# Shaping a minibinder against a four helix bundle protein

The starting design is a 92-residue helical minibinder that lays its second helix across the target, a four helix bundle protein. The effects described here, structures and outcomes alike, come from computer prediction rather than measurement and may not hold for real binding.

Target sequence: MYNKNNNFTALIVWQKAHNFVLGVYKITSKFPKEEIYILTSQFRKAAISIPANIAEGYKKSGKKDKIQFYDIAQGSLEECRYYIILSNDLEYGKFEELYQKLEEVSKLLSKYSSTIKNSEF

Starting design: SIINALMKSALRRLLPILRRLRRIARRRRRRASSGSEEAEEAEENEQEANQLMLQAYDVKATIDAGGDVEDNMEYLIDIIEKTIDLIIKVLQ

A model of the two together, with the target as the first chain:
């Protein structure tokens, strides 16, 4: 379904970011209930921001504006990296699979953004 | 891999074509009467060229990141097919 659209859902970098968000929701659903308005909320918000900003950058007309949104997505990705570290140190779950998804998104987003920055777009 | 190198070679040839299509569409949009059907069509073609360029950069990133070769190839073929469709629209 995603791959056939001629919008941001065609982007593999977006699809991988979206899949990461689904993983964050799945694992944070098992967090202690006292975290609902703290770590669970913050982690999910940062995760959502990644594909949301990729989608927003896709629609912007100028290269500078696109890169600004991709920079925001990269910042949110680093925030998620911290939340994985924190959640793991708090022993809230097993984060190896989620971390591998994060690293895949990190690599793709970095290459996608740098290619656009260095291009004649 | 040999296939990855061929895909990147295809991308190097595809991107200039997309930039040229965008330039042609942009010129037509600028020459058309504001709000006309011609201006709207040219704007849509310009936007499609932009979108296909972004998809080309995306598939390049997935190739460079070591993504699945068959998935990357299917993605690239889809971009090429859409580019051919855009060529036809722009030439009309």
């Amino acid at each position: 379904m995603y791959n056939k659209n001629n919008n941001f859902t065609a982007l593999i970098v977006w699809q991988k970011a979206h899949n990461f968000v689904l993983g964050v929701y799945k694992i944070t659903s098992k967090f202690p209930k006292e975290e609902i308005y703290i770590l669970t909320s913050q982690f999910r918000k940062a995760a959502i921001s990644i594909p949301a900003n990729i989608a927003e950058g896709y629609k912007k007309s100028g290269k500078k504006d696109k890169i600004q949104f991709y920079d925001i997505a990269q910042g949110s990705l680093e925030e998620c990296r911290y939340y994985i570290i924190l959640s793991n140190d708090l022993e809230y779950g097993k984060f190896e699979e989620l971390y591998q998804k994060l690293e895949e998104v990190s690599k793709l987003l970095s290459k996608y953004s740098s290619t656009i920055k260095n291009s004649e777009f | 891999s040999i296939i990855n190198a061929l895909m990147k070679s295809a991308l190097r040839r595809l991107l200039p074509i997309l930039r040229r299509l965008r330039r042609i569409a942009r010129r037509r949009r600028r020459r058309a009467s504001s709000g006309s059907e011609e201006a709207e069509e040219a704007e849509e073609n310009e936007q499609e060229a932009n979108q296909l360029m972004l998809q080309a950069y995306d598939v390049k990133a997935t190739i460079d990141a070591g993504g699945d070769v068959e998935d990357n190839m299917e993605y690239l073929i889809d971009i090429i097919e859409k580019t051919i469709d855009l060529i036809i629209k722009v030439l009309q």

On helix 2, binder N50, M53, L54 and Y57 gather around target F121, at the end of the target chain. Binder Q55 hydrogen-bonds to target N6 and Y58, and binder D58 to the backbone of target I12 and V13. Farther along, binder A61, D64 and A65 lie against target K111. From the flanking helices, binder R19 forms a salt bridge with target E120, and binder Y75 meets target A10 and I12.

Each variant is built on the running best and compared with it.

## Along helix 2

What does E to I at position 48, early in helix 2, do?

Result: The replacement is predicted to be neutral. Glutamate and isoleucine both only graze target N6, so this spot seems too peripheral for charge or greasiness to matter much. Binder T62 loses contact with target I12 at no evident cost. The starting design stays.

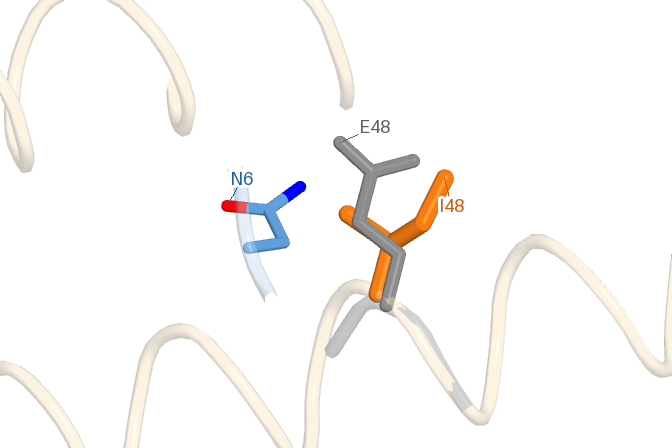
E to I at position 48 beside target N6, with the old side chain gray, the new one orange and target residues blue. Dashes in these pictures mark polar contacts in a single prediction; the text goes by what most predictions agree on, which may be fewer bonds.

How does M to F at position 53 fare?

Result: The modelled interaction gets much weaker. Both side chains rest against target F121, so the contacts do not explain the drop. Pairing aromatic rings can be favorable, but flexible methionine may fit here in a way that a rigid ring cannot.

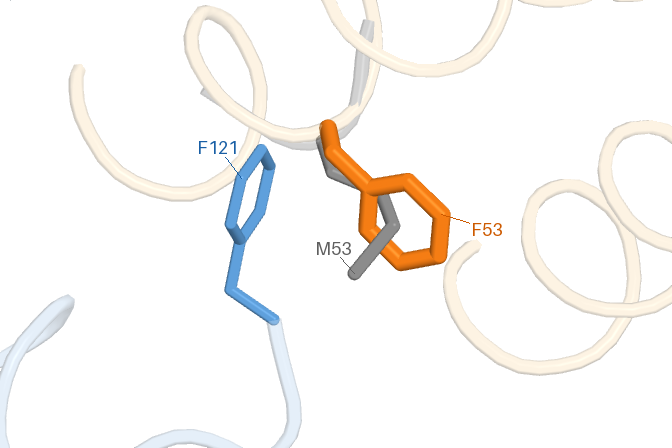
M to F at position 53, with target F121.

What about A to V at position 65, at the far end of the helix?

Result: This variant is a better predicted binder and becomes the running best. Alanine lies against target K107 and K111; valine keeps both and also reaches target L108. Its extra methyl groups plausibly suit a patch made of leucine and the hydrocarbon stems of lysines. Binder D64 also gains a salt bridge with target K111, while binder Y57 loses touch with target Y112.

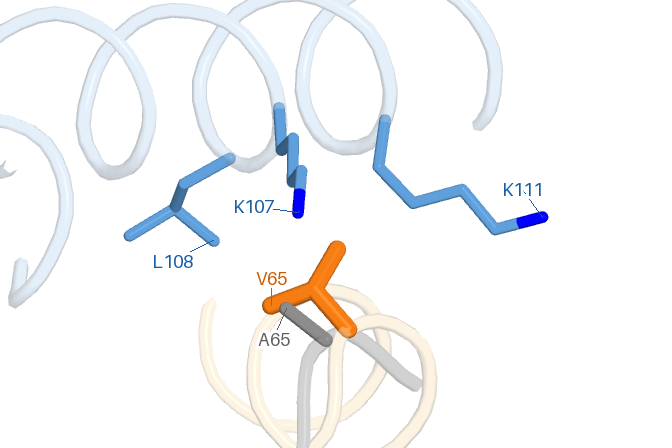
A to V at position 65, with target K107, L108 and K111.

What follows from Q to D at position 51 together with A to K at position 61?

Result: Predicted binding is far weaker, and the binder can no longer be placed with confidence. In the running best, Q51 leans on target Y58 and A61 sits against target K111 and Y112. A long, positive lysine could crowd that site and repel target K111, while aspartate may be too short to cover the tyrosine. Either could be responsible.

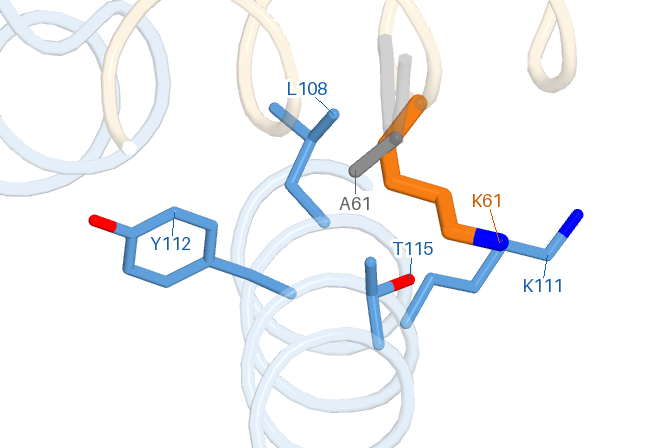
A to K at position 61, with target L108, K111, Y112 and T115.

How does the design respond to L to Y at position 54 plus Q to L at position 55?

Result: The pair is predicted to be deleterious. Binder L54 touches target Y58, K66, I116 and F121, whereas tyrosine keeps only K66 and I116. Leucine at 55 lies against target A10 and L11 but cannot make glutamine's hydrogen bond to target Y58. Binder R19 and N50 lose their packing on the target's tail, and binder Y75 trades its hydrogen bond to the target A10 backbone for one to target Q15. Extra bulk and lost polarity are both plausible causes.

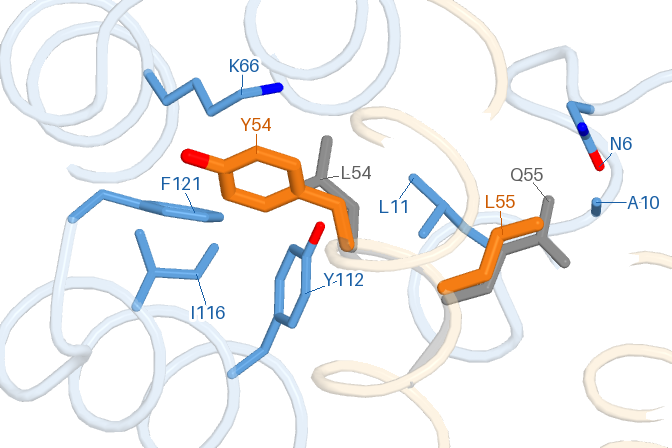
L to Y at position 54 and Q to L at position 55, with target residues including A10, L11, K66 and I116.

What happens with Y to N at position 57 and A to Y at position 61?

Result: This is a far poorer predicted binder, with no reliable pose. Binder Y57 normally spreads over target T115, I116, S119 and F121 and hydrogen-bonds to S119. Asparagine is probably too small to cover that surface, and a tyrosine may not fit where A61 sits, though the two effects cannot be separated.

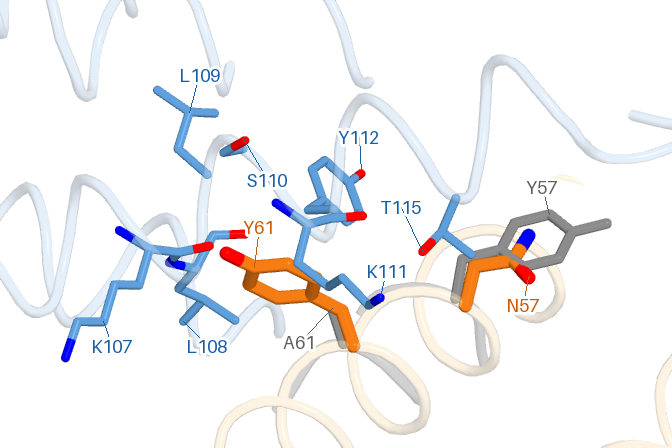
Y to N at position 57 and A to Y at position 61, laid onto the earlier design's pose, with target residues including K111, Y112 and T115.

## Helix 1 beside the target's tail

Does R to N at position 22 make a difference?

Result: Predicted binding is essentially unchanged. In the running best, arginine only skims target E120 and F121, and asparagine makes no lasting contact. The salt bridge from binder D64 to target K111 also disappears, which suggests it is not essential. R22 stays.

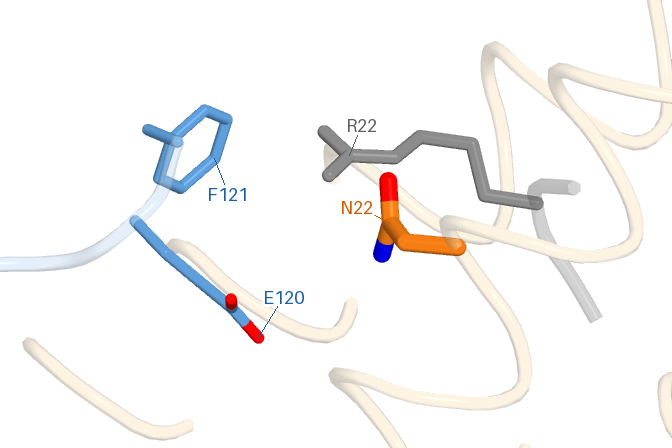
R to N at position 22, with target E120 and F121.

## The middle and ends of helix 2

What comes of L to F at position 54 combined with D to T at position 64?

Result: The modelled interaction weakens sharply. Phenylalanine touches the same target residues as leucine, but binder R19 loses its hold on target E120, and binder N50 no longer rests on target F121. The larger ring may nudge the tail aside. Threonine at 64 still meets target K111 but cannot form a salt bridge, so it may share the blame.

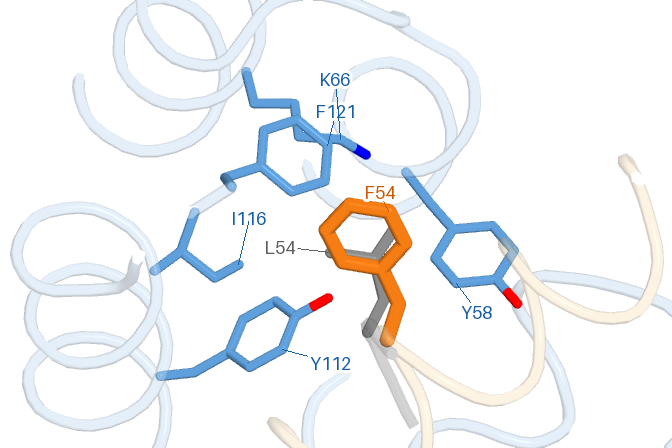
L to F at position 54, with target Y58, K66, Y112, I116 and F121.

And Y to N at position 57, this time with A to M at position 61?

Result: The combination is predicted to be strongly deleterious, again leaving the pose uncertain. Methionine is more pliable than tyrosine, yet still much larger than the alanine facing target K111 and Y112. With the Y57 ring removed as well, this variant cannot show whether position 61 alone would accept it.

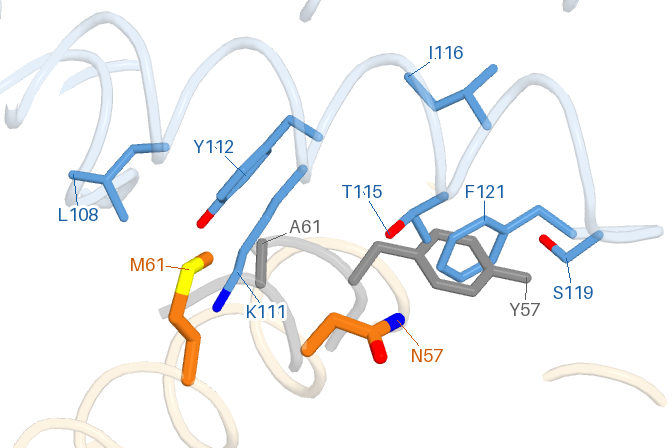
Y to N at position 57 and A to M at position 61, with target residues including K111, Y112, I116 and F121.

Where do L to I at position 52 and L to S at position 54 lead?

Result: Predicted binding is stronger, and both replacements join V65 in the running best. Serine gives up leucine's contacts with target I116 and F121, stays against target Y58 and hydrogen-bonds to target K66. A small hydroxyl group may suit this partly polar site by engaging the lysine without crowding it. Isoleucine at 52 brushes target N6, where leucine had no steady partner, and binder Y75 shifts its hydrogen bond from the target A10 backbone to target Q15. Neither replacement can be credited alone.

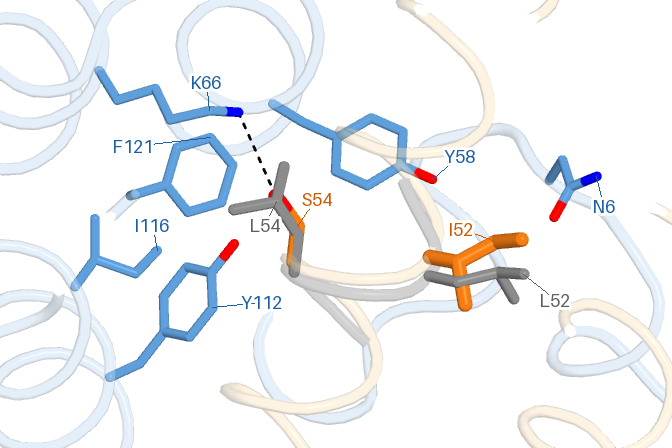
L to S at position 54 and L to I at position 52, with target residues including N6, Y58 and K66.

What is the effect of N to D at position 50 with V to T at position 65?

Result: Together they are predicted to be neutral, and neither is kept. Asparagine rests on target F121, while aspartate only grazes it and target S61. Valine, which in this running best contacts just target K111, gives way to a threonine touching both K107 and K111. Their similar branched shapes may explain the tolerance, although opposing effects at the two positions could also cancel.

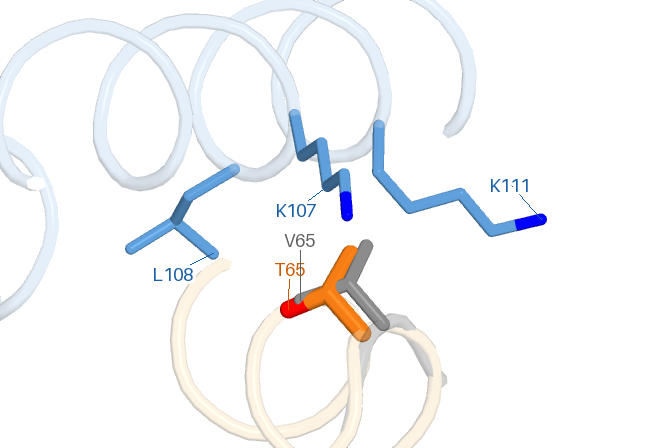
V to T at position 65, with target K107, L108 and K111.

## The loop, helix 3 and neighboring positions

How about D to E at position 71, in the loop leading to helix 3?

Result: The modelled interaction is about as strong as before. Neither side chain has steady contact with the target, and the charge is the same, so the extra length has little to act on. D71 stays.

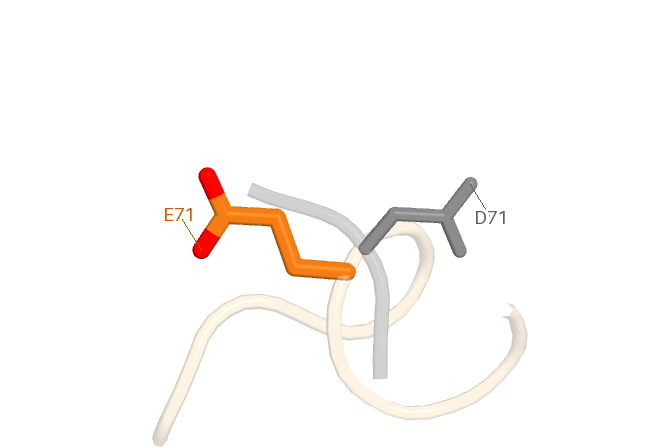
D to E at position 71, with no target residue near enough to draw.

What do Q to T at position 55 and K to Q at position 82, on helix 3, bring?

Result: The variant is a poorer predicted binder. In the running best, Q55 hydrogen-bonds to target N6 and Y58, and K82 to the backbone of target N3 and N5. All these bonds vanish: threonine only skims target A10 and L11, and glutamine at 82 only skims target K4 and N6. Reach probably matters here, although the loss cannot be assigned to one position.

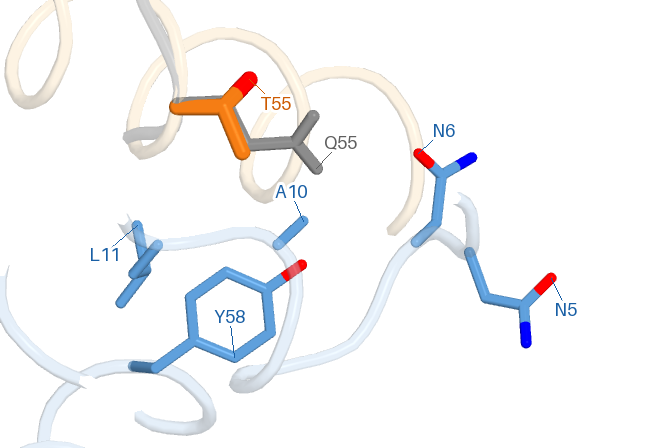
Q to T at position 55, with target N5, N6, A10, L11 and Y58.

How do Y to F at position 57 and Y to W at position 75 play out?

Result: Predicted binding is weaker. Phenylalanine keeps the packing of Y57 and adds target Y112. Tryptophan stays on target I12 but loses Y75's contact with target N3 and its hydrogen bond to target Q15. The salt bridge from binder R19 to target E120 also goes, as does binder N50's contact with target F121. Both replacements remove a hydroxyl; the contacts make position 75 the likelier cause, without isolating it.

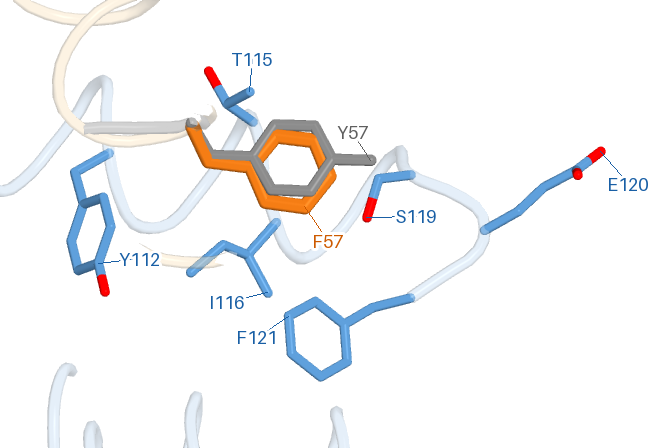
Y to F at position 57, with target Y112, T115, I116, S119, E120 and F121.

## Around target E120 and F121

What does R to L at position 22 change?

Result: Predicted binding holds level. Leucine brushes target F121, while arginine makes similarly faint contact with both E120 and F121. Binder N50 gains hydrogen bonds to target K66 and the target S61 backbone, without evident benefit. The running best stands.

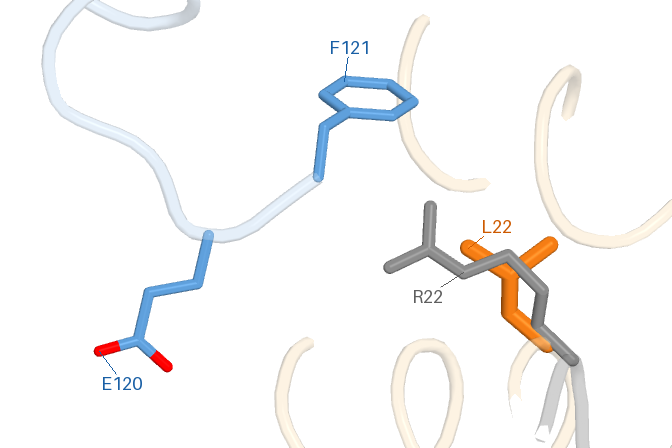
R to L at position 22, with target E120 and F121.

And R to Y at position 22?

Result: This too is predicted to be neutral and is not kept. Tyrosine just reaches target S61, and binder N50 again hydrogen-bonds to target K66. With charged, polar, aliphatic and aromatic residues faring alike, position 22 appears to lie outside the working interface.

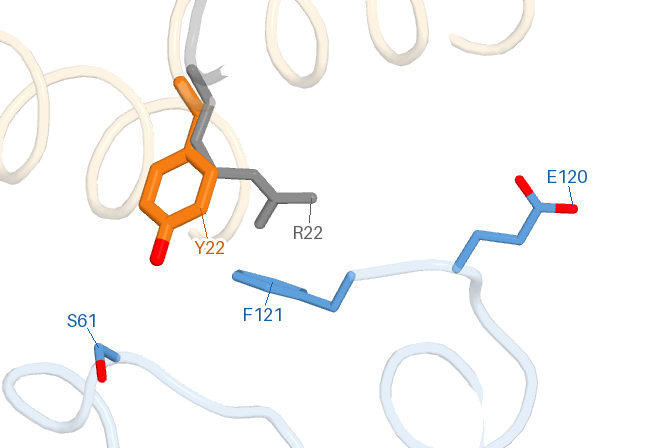
R to Y at position 22, with target S61, E120 and F121.

How does M to F at position 53 fare with serine now next door?

Result: The modelled interaction gets weaker. Phenylalanine still meets target F121, but binder R19 loses its packing against target E120, hinting that the ring disturbs the tail. Methionine is favored whether position 54 holds leucine or serine.

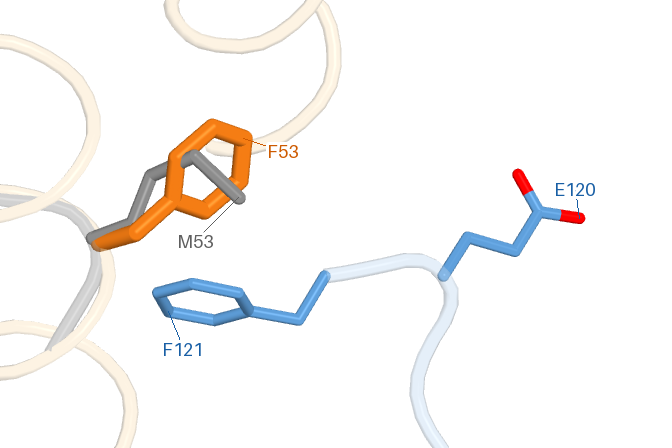
M to F at position 53, with target E120 and F121.

## The complex as a whole

The best design overall carries L to I at position 52, L to S at position 54 and A to V at position 65. It is a far better predicted binder than the starting design, and its interface is modelled with confidence.

Final design: SIINALMKSALRRLLPILRRLRRIARRRRRRASSGSEEAEEAEENEQEANQIMSQAYDVKATIDVGGDVEDNMEYLIDIIEKTIDLIIKVLQ

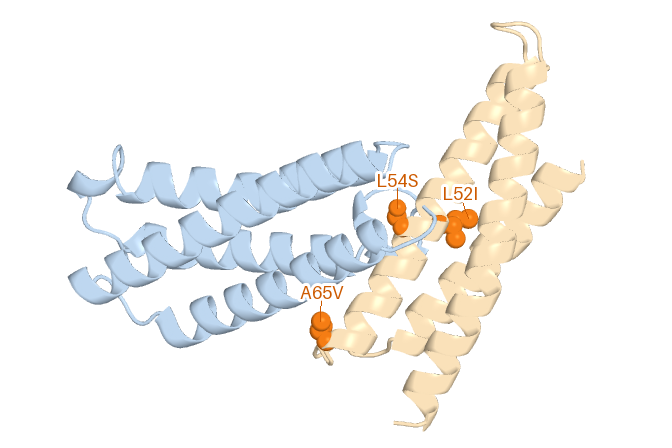
The whole final complex, with the target pale blue, the binder pale orange and side chains that differ from the start as orange spheres.

## What this target wants

The predictions favor an interface carried by binder helix 2. Around the target's tail, they favor flexible methionine at binder position 53 and an aromatic ring at 57, with binder R19 pairing with target E120. Near target K111, they favor alanine at 61 and a compact branched residue at 65. Serine at 54, tested only alongside isoleucine at 52, offers target K66 a small hydrogen-bonding partner.

On the other side, the favored designs keep polar groups that reach their partners: binder Q55 to target N6 and Y58, binder Y75 to target Q15, and binder K82 to the backbone of target N3 and N5. Binder D58, never varied, bonds to the backbone of target I12 and V13. Binder positions 22, 48 and 71 look tolerant.

The clearest thing to avoid is phenylalanine at binder position 53. On the less direct evidence of paired replacements, the predictions also disfavor aromatic rings at 54, large residues at 61, asparagine at 57, and giving up the hydrogen bonds at 55, 75 and 82.